The target is an HNH nuclease from Pontosvirinae: MKPYEDMAKVVAYDPDTGDLTWLVDAAYNVKKGSKIRTKNTGGYLVFRYQGTLYLAHRVCWLLQTGEWPIEMLDHINGDKGDNRAVNLREVGAKGNAQNMKKYSTNTSGQPGVSKDTRGKWTVRLGKIHLGTHVDYDKAVAIRKAAEKIYGYHENHGRTT

The starting binder is a nanobody (VHH), numbered sequentially along its chain: EVQLLESGGGEVQPGGSLRLSCAASGFTFPPRSTSWYRQAPGKQREWVSTINSAGRTGYAESVKGRFTISRDNAKNTLYLQMSSLRAEDTAVYYCAKYELIDTPGGRYFKQYWGQGTLVTVKP

Predicted starting complex, target first:
């Protein structure tokens, strides 16, 4: 599947306001035309669609550029609810991700990174979808960075 | 250098039609989600319409059913077909496109605008 084209059928992004707006009735209580407003415990805007939890700011980046962010995003003004395009920055653009040791393409060894039927690598932190990537080493780097930045949802129920 | 060039504005009677064009050049990625905006005298700039790479369109409620956004990929040109025009549609119309800027601190967006094209709907 093409991630941009699939997501663009579900939500609309206004890069000037930062709003995501539903294009479909996503649940009995989530109606077409309503805006994403729910924040997680870390203060990031989130939404759920078809059982998958998404970080709104990463979806905003996808809808604006056509590709998932390949690094972590931050909010330039520090307001995690402000997803205007001018307030989003993909950090870590220096060679840090490319300096990580190359990981095996073995699908059995990395939590939250799994190969889909098209051969791409889906990255999750618990139920949170962090994107799909062609490069396994980048997918692993995103997962590890997400553990440090987006918090500890998986840690609440498991320490081993 | 990135450039956006709007054209097609003018004066029109209520109920009339205009077709706006926006020619884009020099950008490093294609216009996947490209939009029209407008700014009426004394008001803030507002979103009008968006088209994505799959051709799906979105419209502000105030223009839905009257305006049609489209794209000519061969000419790298966006269009806004406006019909059933009303006095409240009087505004400068802009297309706008973000460009991705690489810096040592990361990648971020800078928004570029054309000079706009004035649409005047007579009372």
């Amino acid at each position: 599947m093409k991630p941009y084209e699939d997501m663009a059928k579900v939500v609309a992004y206004d890069p000037d306001t930062g709003d995501l707006t539903w294009l479909v009735d996503a649940a009995y209580n989530v109606k077409k035309g309503s805006k994403i407003r729910t924040k997680n415990t870390g203060g990031y805007l989130v939404f759920r669609y078809q059982g998958t939890l998404y970080l709104a700011h990463r979806v905003c980046w996808l809808l604006q550029t056509g590709e998932w962010p390949i690094e972590m995003l931050d909010h330039i003004n520090g307001d995690k609810g402000d997803n205007r395009a001018v307030n989003l920055r993909e950090v870590g653009a220096k060679g840090n991700a490319q300096n990580m040791k190359k990981y095996s393409t073995n699908t059995s060894g990395q939590p939250g990174v799994s190969k889909d039927t098209r051969g791409k690598w889906t990255v999750r932190l618990g139920k949170i979808h962090l994107g799909t990537h062609v490069d396994y080493d980048k997918a692993v780097a995103i997962r590890k960075a997400a553990e440090k930045i987006y918090g500890y949802h998986e840690n609440h129920g498991r320490t081993t | 250098e990135v450039q956006l060039l709007e054209s097609g504005g003018g004066e029109v009677q209520p109920g009339g039609s205009l077709r706006l064009s926006c020619a884009a050049s020099g950008f490093t990625f294609p216009p996947r989600s490209t939009s029209w905006y407008r700014q009426a005298p004394g008001k803030q700039r507002e979103w009008v319409s968006t088209i994505n790479s799959a051709g799906r369109t979105g419209y502000a409620e105030s223009v839905k059913g009257r305006f049609t956004i489209s794209r000519d990929n061969a000419k790298n040109t966006l269009y806004l077909q406006m019909s059933s025009l009303r006095a409240e549609d009087t505004a400068v119309y802009y297309c706008a496109k973000y460009e991705l800027i690489d810096t040592p601190g990361g990648r971020y967006f800078k928004q570029y605008w054309g000079q706009g094209t004035l649409v005047t709907v007579k009372p």

Every structure and effect on binding described here is a prediction model's estimate, presumably reasonable but not measured.

## Step 1: Arg56 and Arg107

Binder Arg56 in CDR2 touches target Lys9 and Leu23. Binder Arg107 in CDR3 rests against target Trp61 and Glu90, holding the latter through a salt bridge and a backbone hydrogen bond. What do p.Arg56His and p.Arg107Leu do together?

Result: Predicted binding is weaker, so the starting design remains the reference, the best design so far. The variant cannot be placed reliably on the target. Losing the salt bridge may contribute, but this step cannot separate the mutations.

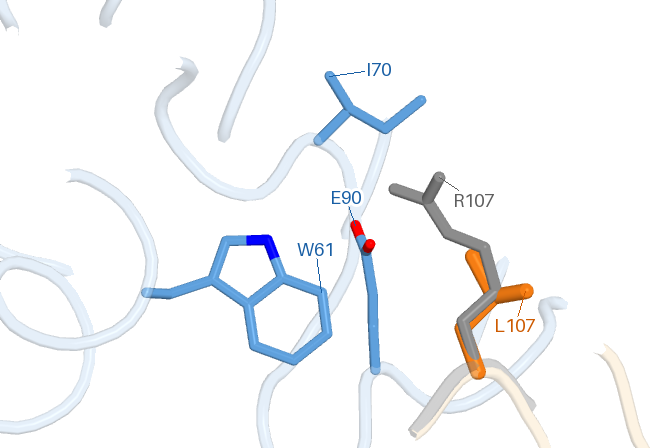
Mutation p.Arg107Leu, with the old side chain gray, the new one orange, and target Trp61, Ile70 and Glu90 blue. Only one of the repeated predictions is pictured each time, with dashes for its possible hydrogen bonds; the text counts only contacts that most of the models share.

## Step 2: Arg107

Can histidine, introduced by p.Arg107His, take over from arginine against target Trp61 and Glu90?

Result: The modelled interaction gets much weaker, and the binder's placement is uncertain. Histidine is shorter and mostly uncharged at neutral pH, so it probably cannot replace the salt bridge. The reference keeps Arg107.

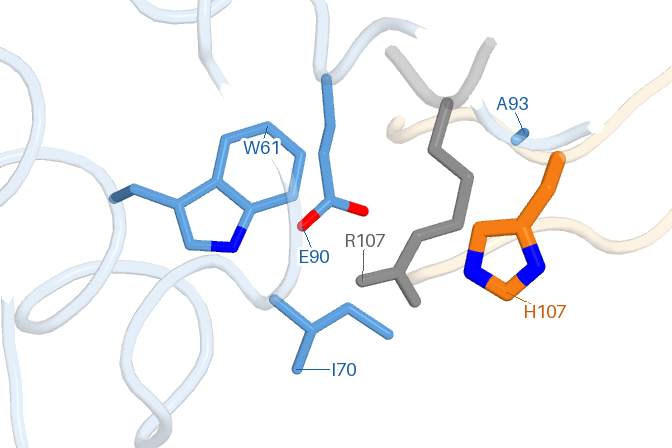
Mutation p.Arg107His, laid onto the reference pose, with target Trp61, Ile70, Glu90 and Ala93.

## Step 3: Leu100

Binder Leu100 in CDR3 lies against Trp61 on a target helix. How does the aromatic ring of p.Leu100Phe fare there?

Result: Predicted binding is far weaker, and Leu100 stays. No dependable arrangement of the complex emerges. Aromatic rings can stack, but this space may suit a branched leucine better than a larger, rigid ring.

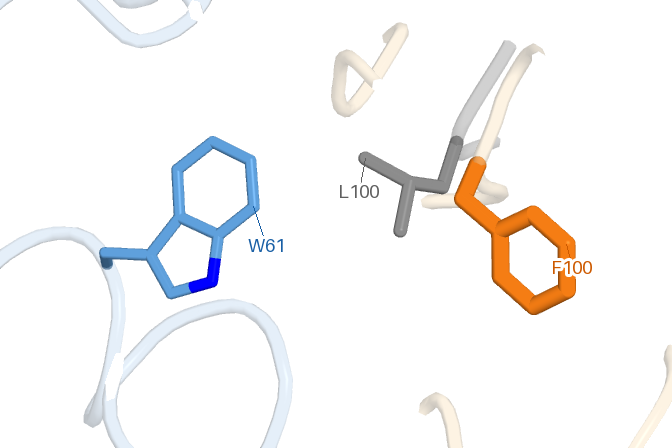
Mutation p.Leu100Phe, laid onto the reference pose, beside target Trp61.

## Step 4: Gly58

Binder Gly58 in CDR2 has no consistent contact with the target. Does adding a side chain through p.Gly58Asn matter?

Result: The modelled interaction gets stronger, and this variant becomes the reference. Asn58 has no consistent partner either, and binder Tyr37 loses its packing against target Asp16. The contacts do not explain the gain.

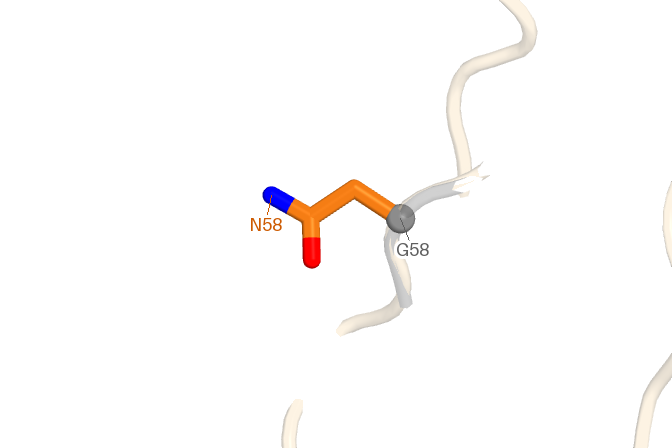
Mutation p.Gly58Asn, with the old binder laid onto the new pose and no target residue near enough to draw.

## Step 5: Ser35

Binder Ser35 in CDR1 just grazes Asp16 in a target loop. What follows from p.Ser35Asp?

Result: Much weaker predicted binding leaves the reference unchanged. The complex is too uncertain to show new contacts, but a likely cause is repulsion between the added carboxylate and target Asp16.

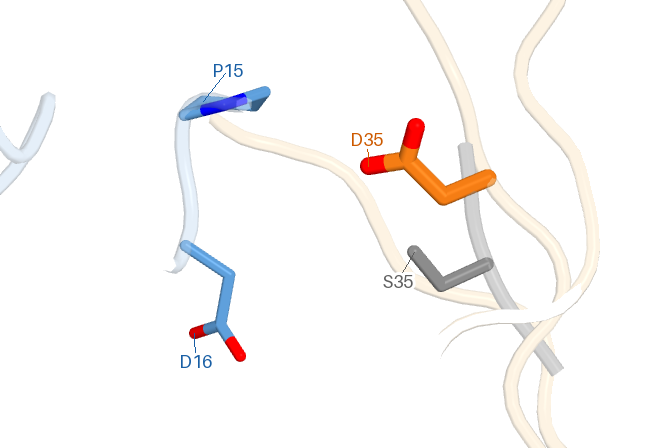
Mutation p.Ser35Asp beside target Pro15 and Asp16.

## Step 6: Arg107

Binder Arg107 still meets target Trp61 and pairs with target Glu90. What does p.Arg107Leu do on its own?

Result: The modelled interaction becomes far weaker, with no trustworthy placement, and the reference stands. Leucine could offer a hydrophobic surface to the tryptophan but has no charge for the glutamate. This mutation may therefore account for the loss in step 1, although the reference has since changed.

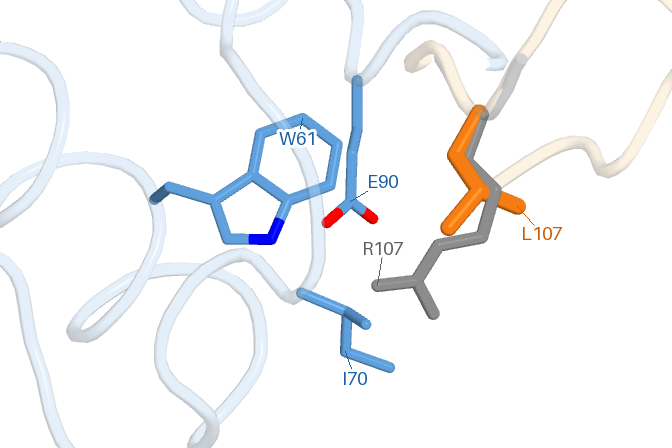
Mutation p.Arg107Leu with target Trp61, Ile70 and Glu90.

## Step 7: Arg32 and Ser53

Binder Arg32 in CDR1 lies against target Gln64 and Thr65, while binder Ser53 in CDR2 brushes target Tyr4 and Leu63. What happens when p.Arg32Pro and p.Ser53Phe are combined?

Result: Predicted binding is stronger, and both mutations enter the reference. Pro32 only skims target Gln64, whereas Phe53 settles against target Tyr4, Gln64, Thr65 and Gly66. Target Tyr4 also gains a hydrogen bond with binder Asn52 and contact with binder Ala54, while binder Ser33 and Arg56 lose contacts. The ring plausibly fills space that serine left open, though neither mutation can be credited alone.

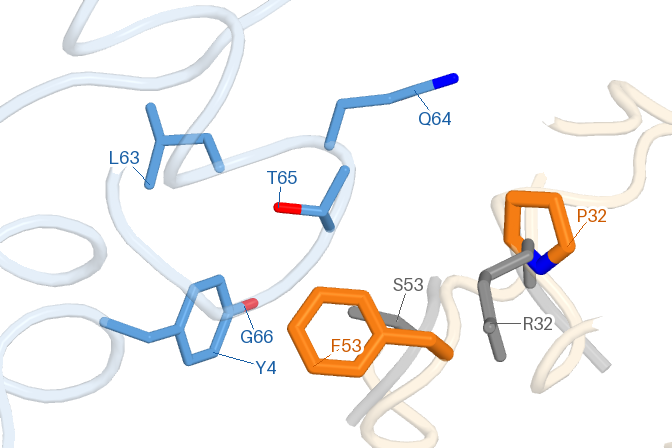
Mutations p.Ser53Phe and p.Arg32Pro, with the old binder laid onto the new pose, near target Tyr4 and Leu63 to Gly66.

## Step 8: Phe53

Binder Phe53 now covers target Tyr4, Gln64, Thr65 and Gly66. How does this patch respond to p.Phe53Arg?

Result: A stronger modelled interaction makes this variant the reference. Arg53 retains contact with target Tyr4 and Thr65 and hydrogen bonds to the latter's backbone. Binder Pro31 now touches target Gln64, and binder Ser33 and Ser35 bond to target Gln64 and Asp16, respectively. Binder Asn52 and Ala54 lose their hold on target Tyr4. Arginine probably suits the site because its long stem packs while its tip donates a hydrogen bond.

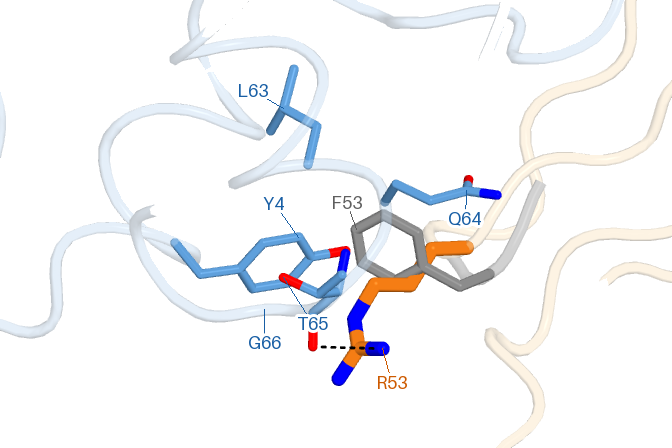
Mutation p.Phe53Arg, with the old binder laid onto the new pose, near target Tyr4 and Leu63 to Gly66.

## Step 9: Ser35

In the reference, binder Ser35 hydrogen bonds to target Asp16. What if p.Ser35Tyr puts the hydroxyl on a large ring?

Result: Predicted binding is much weaker, so serine is retained. Tyr35 reaches target Pro15 and bonds to target Gln64 instead. The binder shifts, its Pro31 and Ser33 lose their contacts with target Gln64, and its Tyr37 changes hydrogen bond partners. The ring's bulk seems to disrupt the surrounding polar network.

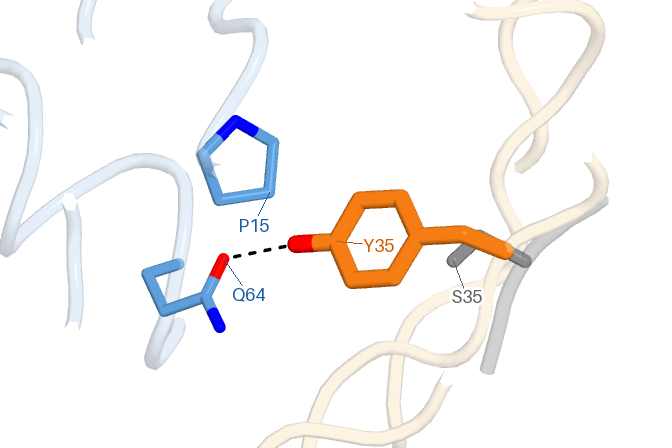
Mutation p.Ser35Tyr, with the old binder laid onto the new pose, near target Pro15 and Gln64.

## Step 10: Asn58

By now, binder Asn58 touches and hydrogen bonds to Asp14 on a target strand. What does a positive charge from p.Asn58Lys bring?

Result: The modelled interaction gets far weaker, and Asn58 stays. Lys58 does form a salt bridge with target Asp14, but binder Thr50 loses its hydrogen bond and packing there, and binder Trp47 leaves target Thr17. The new charge pair apparently fails to repay what its neighbours lose.

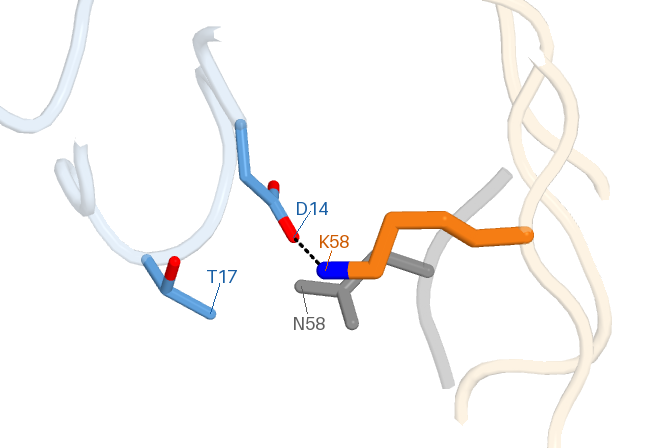
Mutation p.Asn58Lys beside target Asp14 and Thr17.

## Step 11: Arg53

Binder Arg53 contacts target Tyr4 and Thr65, bonding to the latter's backbone. What is the effect of p.Arg53Lys, which preserves the charge?

Result: Predicted binding is far weaker, and the reference keeps arginine. Lys53 touches target Tyr4, Thr65 and Gly66 without that backbone bond. Binder Ala54 gains a bond to target Tyr4, while binder Thr50 parts from target Asp14. This suggests that arginine's reach and bonding geometry matter beyond its charge.

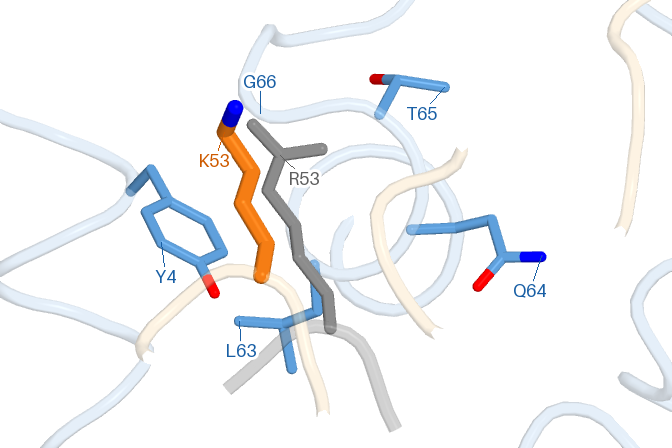
Mutation p.Arg53Lys with target Tyr4 and Leu63 to Gly66.

## Step 12: Ser35 and Arg56

Binder Ser35 bonds to target Asp16, and binder Arg56 leans on target Leu23. How does the pair p.Ser35Gly and p.Arg56Gln fare?

Result: Neither is kept, as the modelled interaction gets much weaker. Gly35 has no lasting contact, and Gln56 meets target Tyr4. The binder shifts, pulling its Trp47 off target Asp16 and Thr17. Removing the serine hydroxyl may contribute, but either mutation could be responsible.

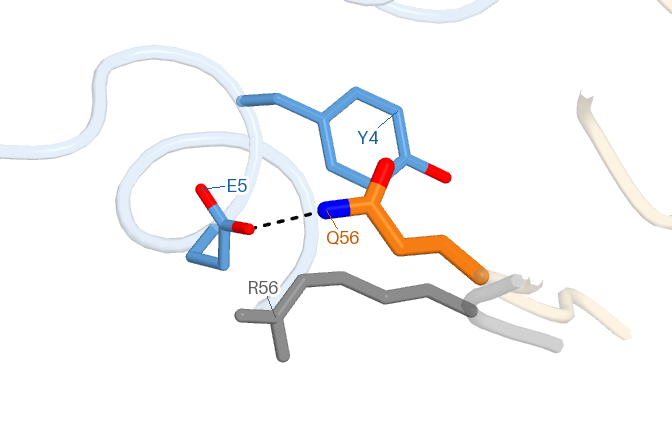
Mutation p.Arg56Gln, with the old binder laid onto the new pose, near target Tyr4 and Glu5.

## Step 13: Ala54

Binder Ala54 in CDR2 makes only glancing contact with target Tyr4. What comes of enlarging it with p.Ala54Leu?

Result: Predicted binding turns much weaker, and the reference holds. Leu54 rests against target Tyr4, and binder Phe29 reaches target Thr65. However, binder Pro31 and Ser33 disengage from target Gln64, as does binder Trp47 from target Asp16. The extra bulk may win local packing at the expense of the wider fit.

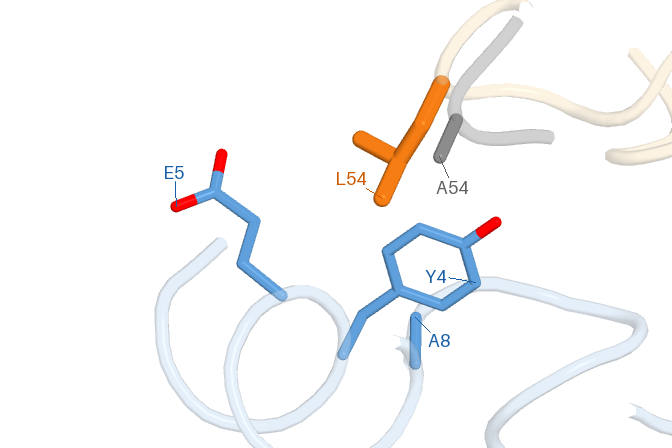
Mutation p.Ala54Leu, with the old binder laid onto the new pose, near target Tyr4, Glu5 and Ala8.

## Step 14: Asn58

Binder Asn58 hydrogen bonds to target Asp14. Does p.Asn58Asp, with nearly the same shape, make a difference?

Result: The modelled interaction is far weaker, so asparagine remains. Asp58 finds no stable partner, and binder Ser35 and Trp47 lose contacts with target Asp16. Swapping a hydrogen bond donor for a negative charge probably repels this acidic stretch of the target.

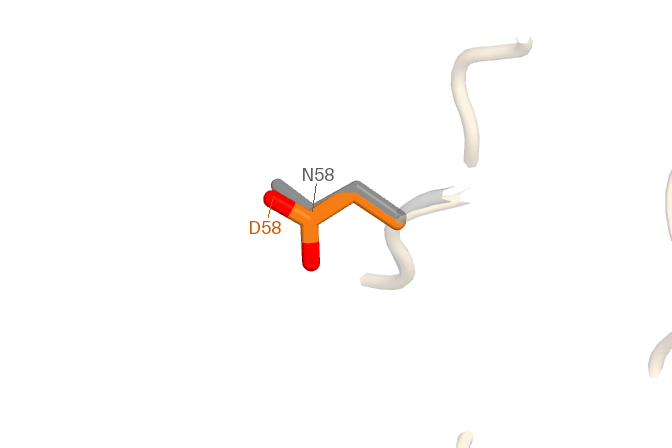
Mutation p.Asn58Asp, with the old binder laid onto the new pose and no target residue near enough to draw.

## Step 15: Gly106 and Phe109

In CDR3, binder Gly106 lightly touches target Glu90, Gly92 and Ala93, while binder Phe109 nestles among target Trp61, Gln64, Thr65 and Ala85. What do p.Gly106Asn and p.Phe109Leu do together?

Result: Predicted binding is much weaker, and both are set aside. Asn106 only grazes target Arg89 to Val91, and Leu109 keeps the ring's partners except target Thr65. Binder Pro32 gains contacts, while binder Pro31, Ser35 and Trp47 lose some. A less well filled hydrophobic patch or the loss of glycine's flexibility could be the cause.

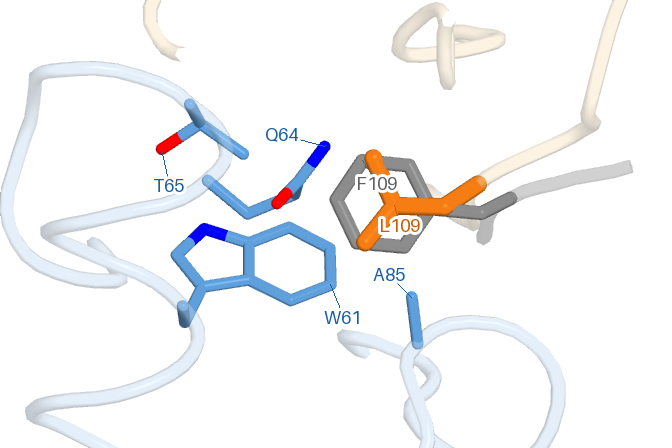
Mutation p.Phe109Leu among target Trp61, Gln64, Thr65 and Ala85.

## Step 16: Ser35 and Tyr108

Binder Ser35 bonds to target Asp16, and binder Tyr108 in CDR3 lies along target Arg89. What is the outcome of p.Ser35Arg with p.Tyr108Ser?

Result: The modelled interaction gets far weaker, leaving the reference in place. Arg35 forms salt bridges with target Asp14 and Asp16, and Ser108 still touches target Arg89, but binder Pro31, Ser33 and Trp47 lose contacts. Crowding at position 35, removal of the tyrosine ring, or both may outweigh the new charge pairs.

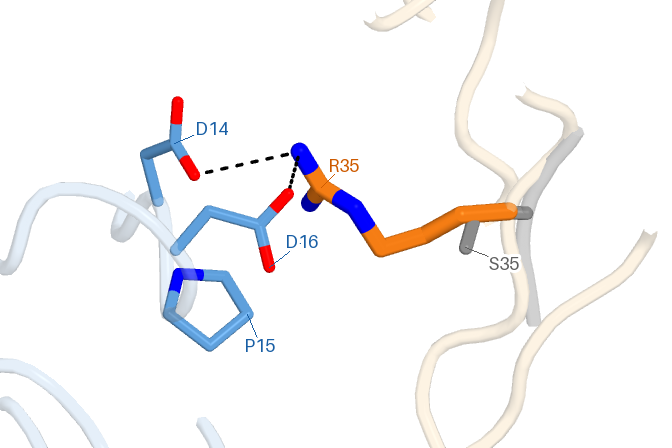
Mutation p.Ser35Arg, with the old binder laid onto the new pose, near target Asp14, Pro15 and Asp16.

## Step 17: Arg107

Binder Arg107 retains its packing against target Trp61 and its bonds to target Glu90. How does the compact, branched side chain of p.Arg107Val perform?

Result: Predicted binding is much weaker, and the reference is unchanged. The variant has no reliable position on the target. Like leucine and histidine, valine lacks arginine's reach and dependable positive charge, which probably explains their shared outcome.

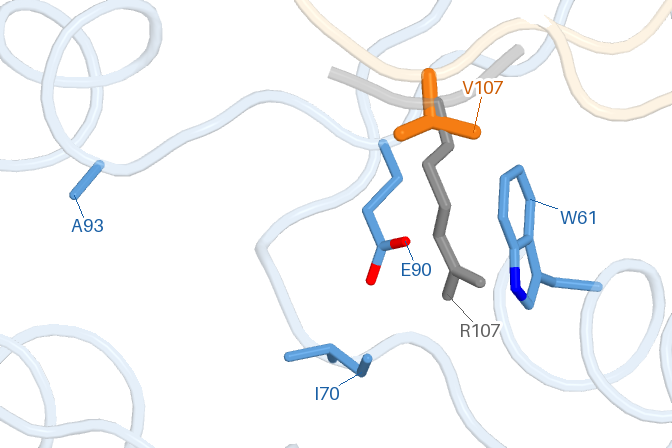
Mutation p.Arg107Val with target Trp61, Ile70, Glu90 and Ala93.

## What this target wants from a binder

The best design overall is the reference from step 8, carrying p.Arg32Pro, p.Ser53Arg and p.Gly58Asn relative to the start. Its predicted binding is far stronger than the starting design's, and its interface is modelled with confidence.

Its sequence is: EVQLLESGGGEVQPGGSLRLSCAASGFTFPPPSTSWYRQAPGKQREWVSTINRAGRTNYAESVKGRFTISRDNAKNTLYLQMSSLRAEDTAVYYCAKYELIDTPGGRYFKQYWGQGTLVTVKP

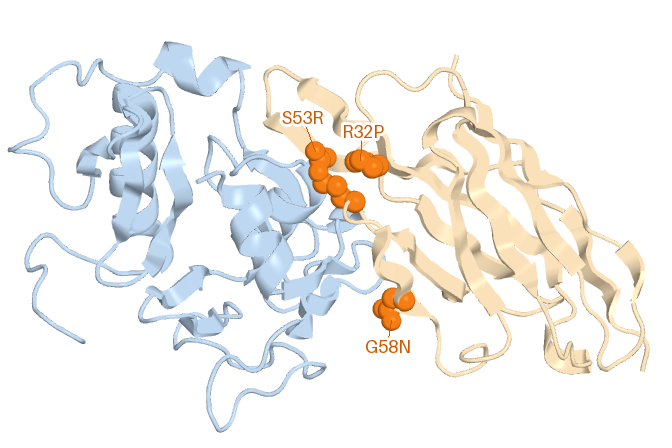
The whole final complex, with the target pale blue, the binder pale orange and the side chains that differ from the start as orange spheres.

Around target Trp61, the predictions favor hydrophobic packing from binder Leu100 and Phe109, although the latter is changed only in a paired mutation. They strongly favor arginine at binder position 107, which touches the same tryptophan and pairs with target Glu90. Near target Tyr4 and Thr65, they favor arginine at binder position 53, able both to pack and to bond to backbone, with a small alanine beside it at 54.

At target Asp14 and Asp16, the predictions favor neutral hydrogen bond donors, notably a small serine at binder position 35 and asparagine at 58. Binder Tyr37, Thr50, Tyr98 and Gln111 complete this network.

They disfavor acidic residues facing these aspartates, lysine at binder positions 53 and 58, added bulk at 35, 54 and 100, and shorter, uncharged side chains at 107. Across the interface, they tend to favor keeping the polar network intact over adding a salt bridge or packing contact that disturbs it.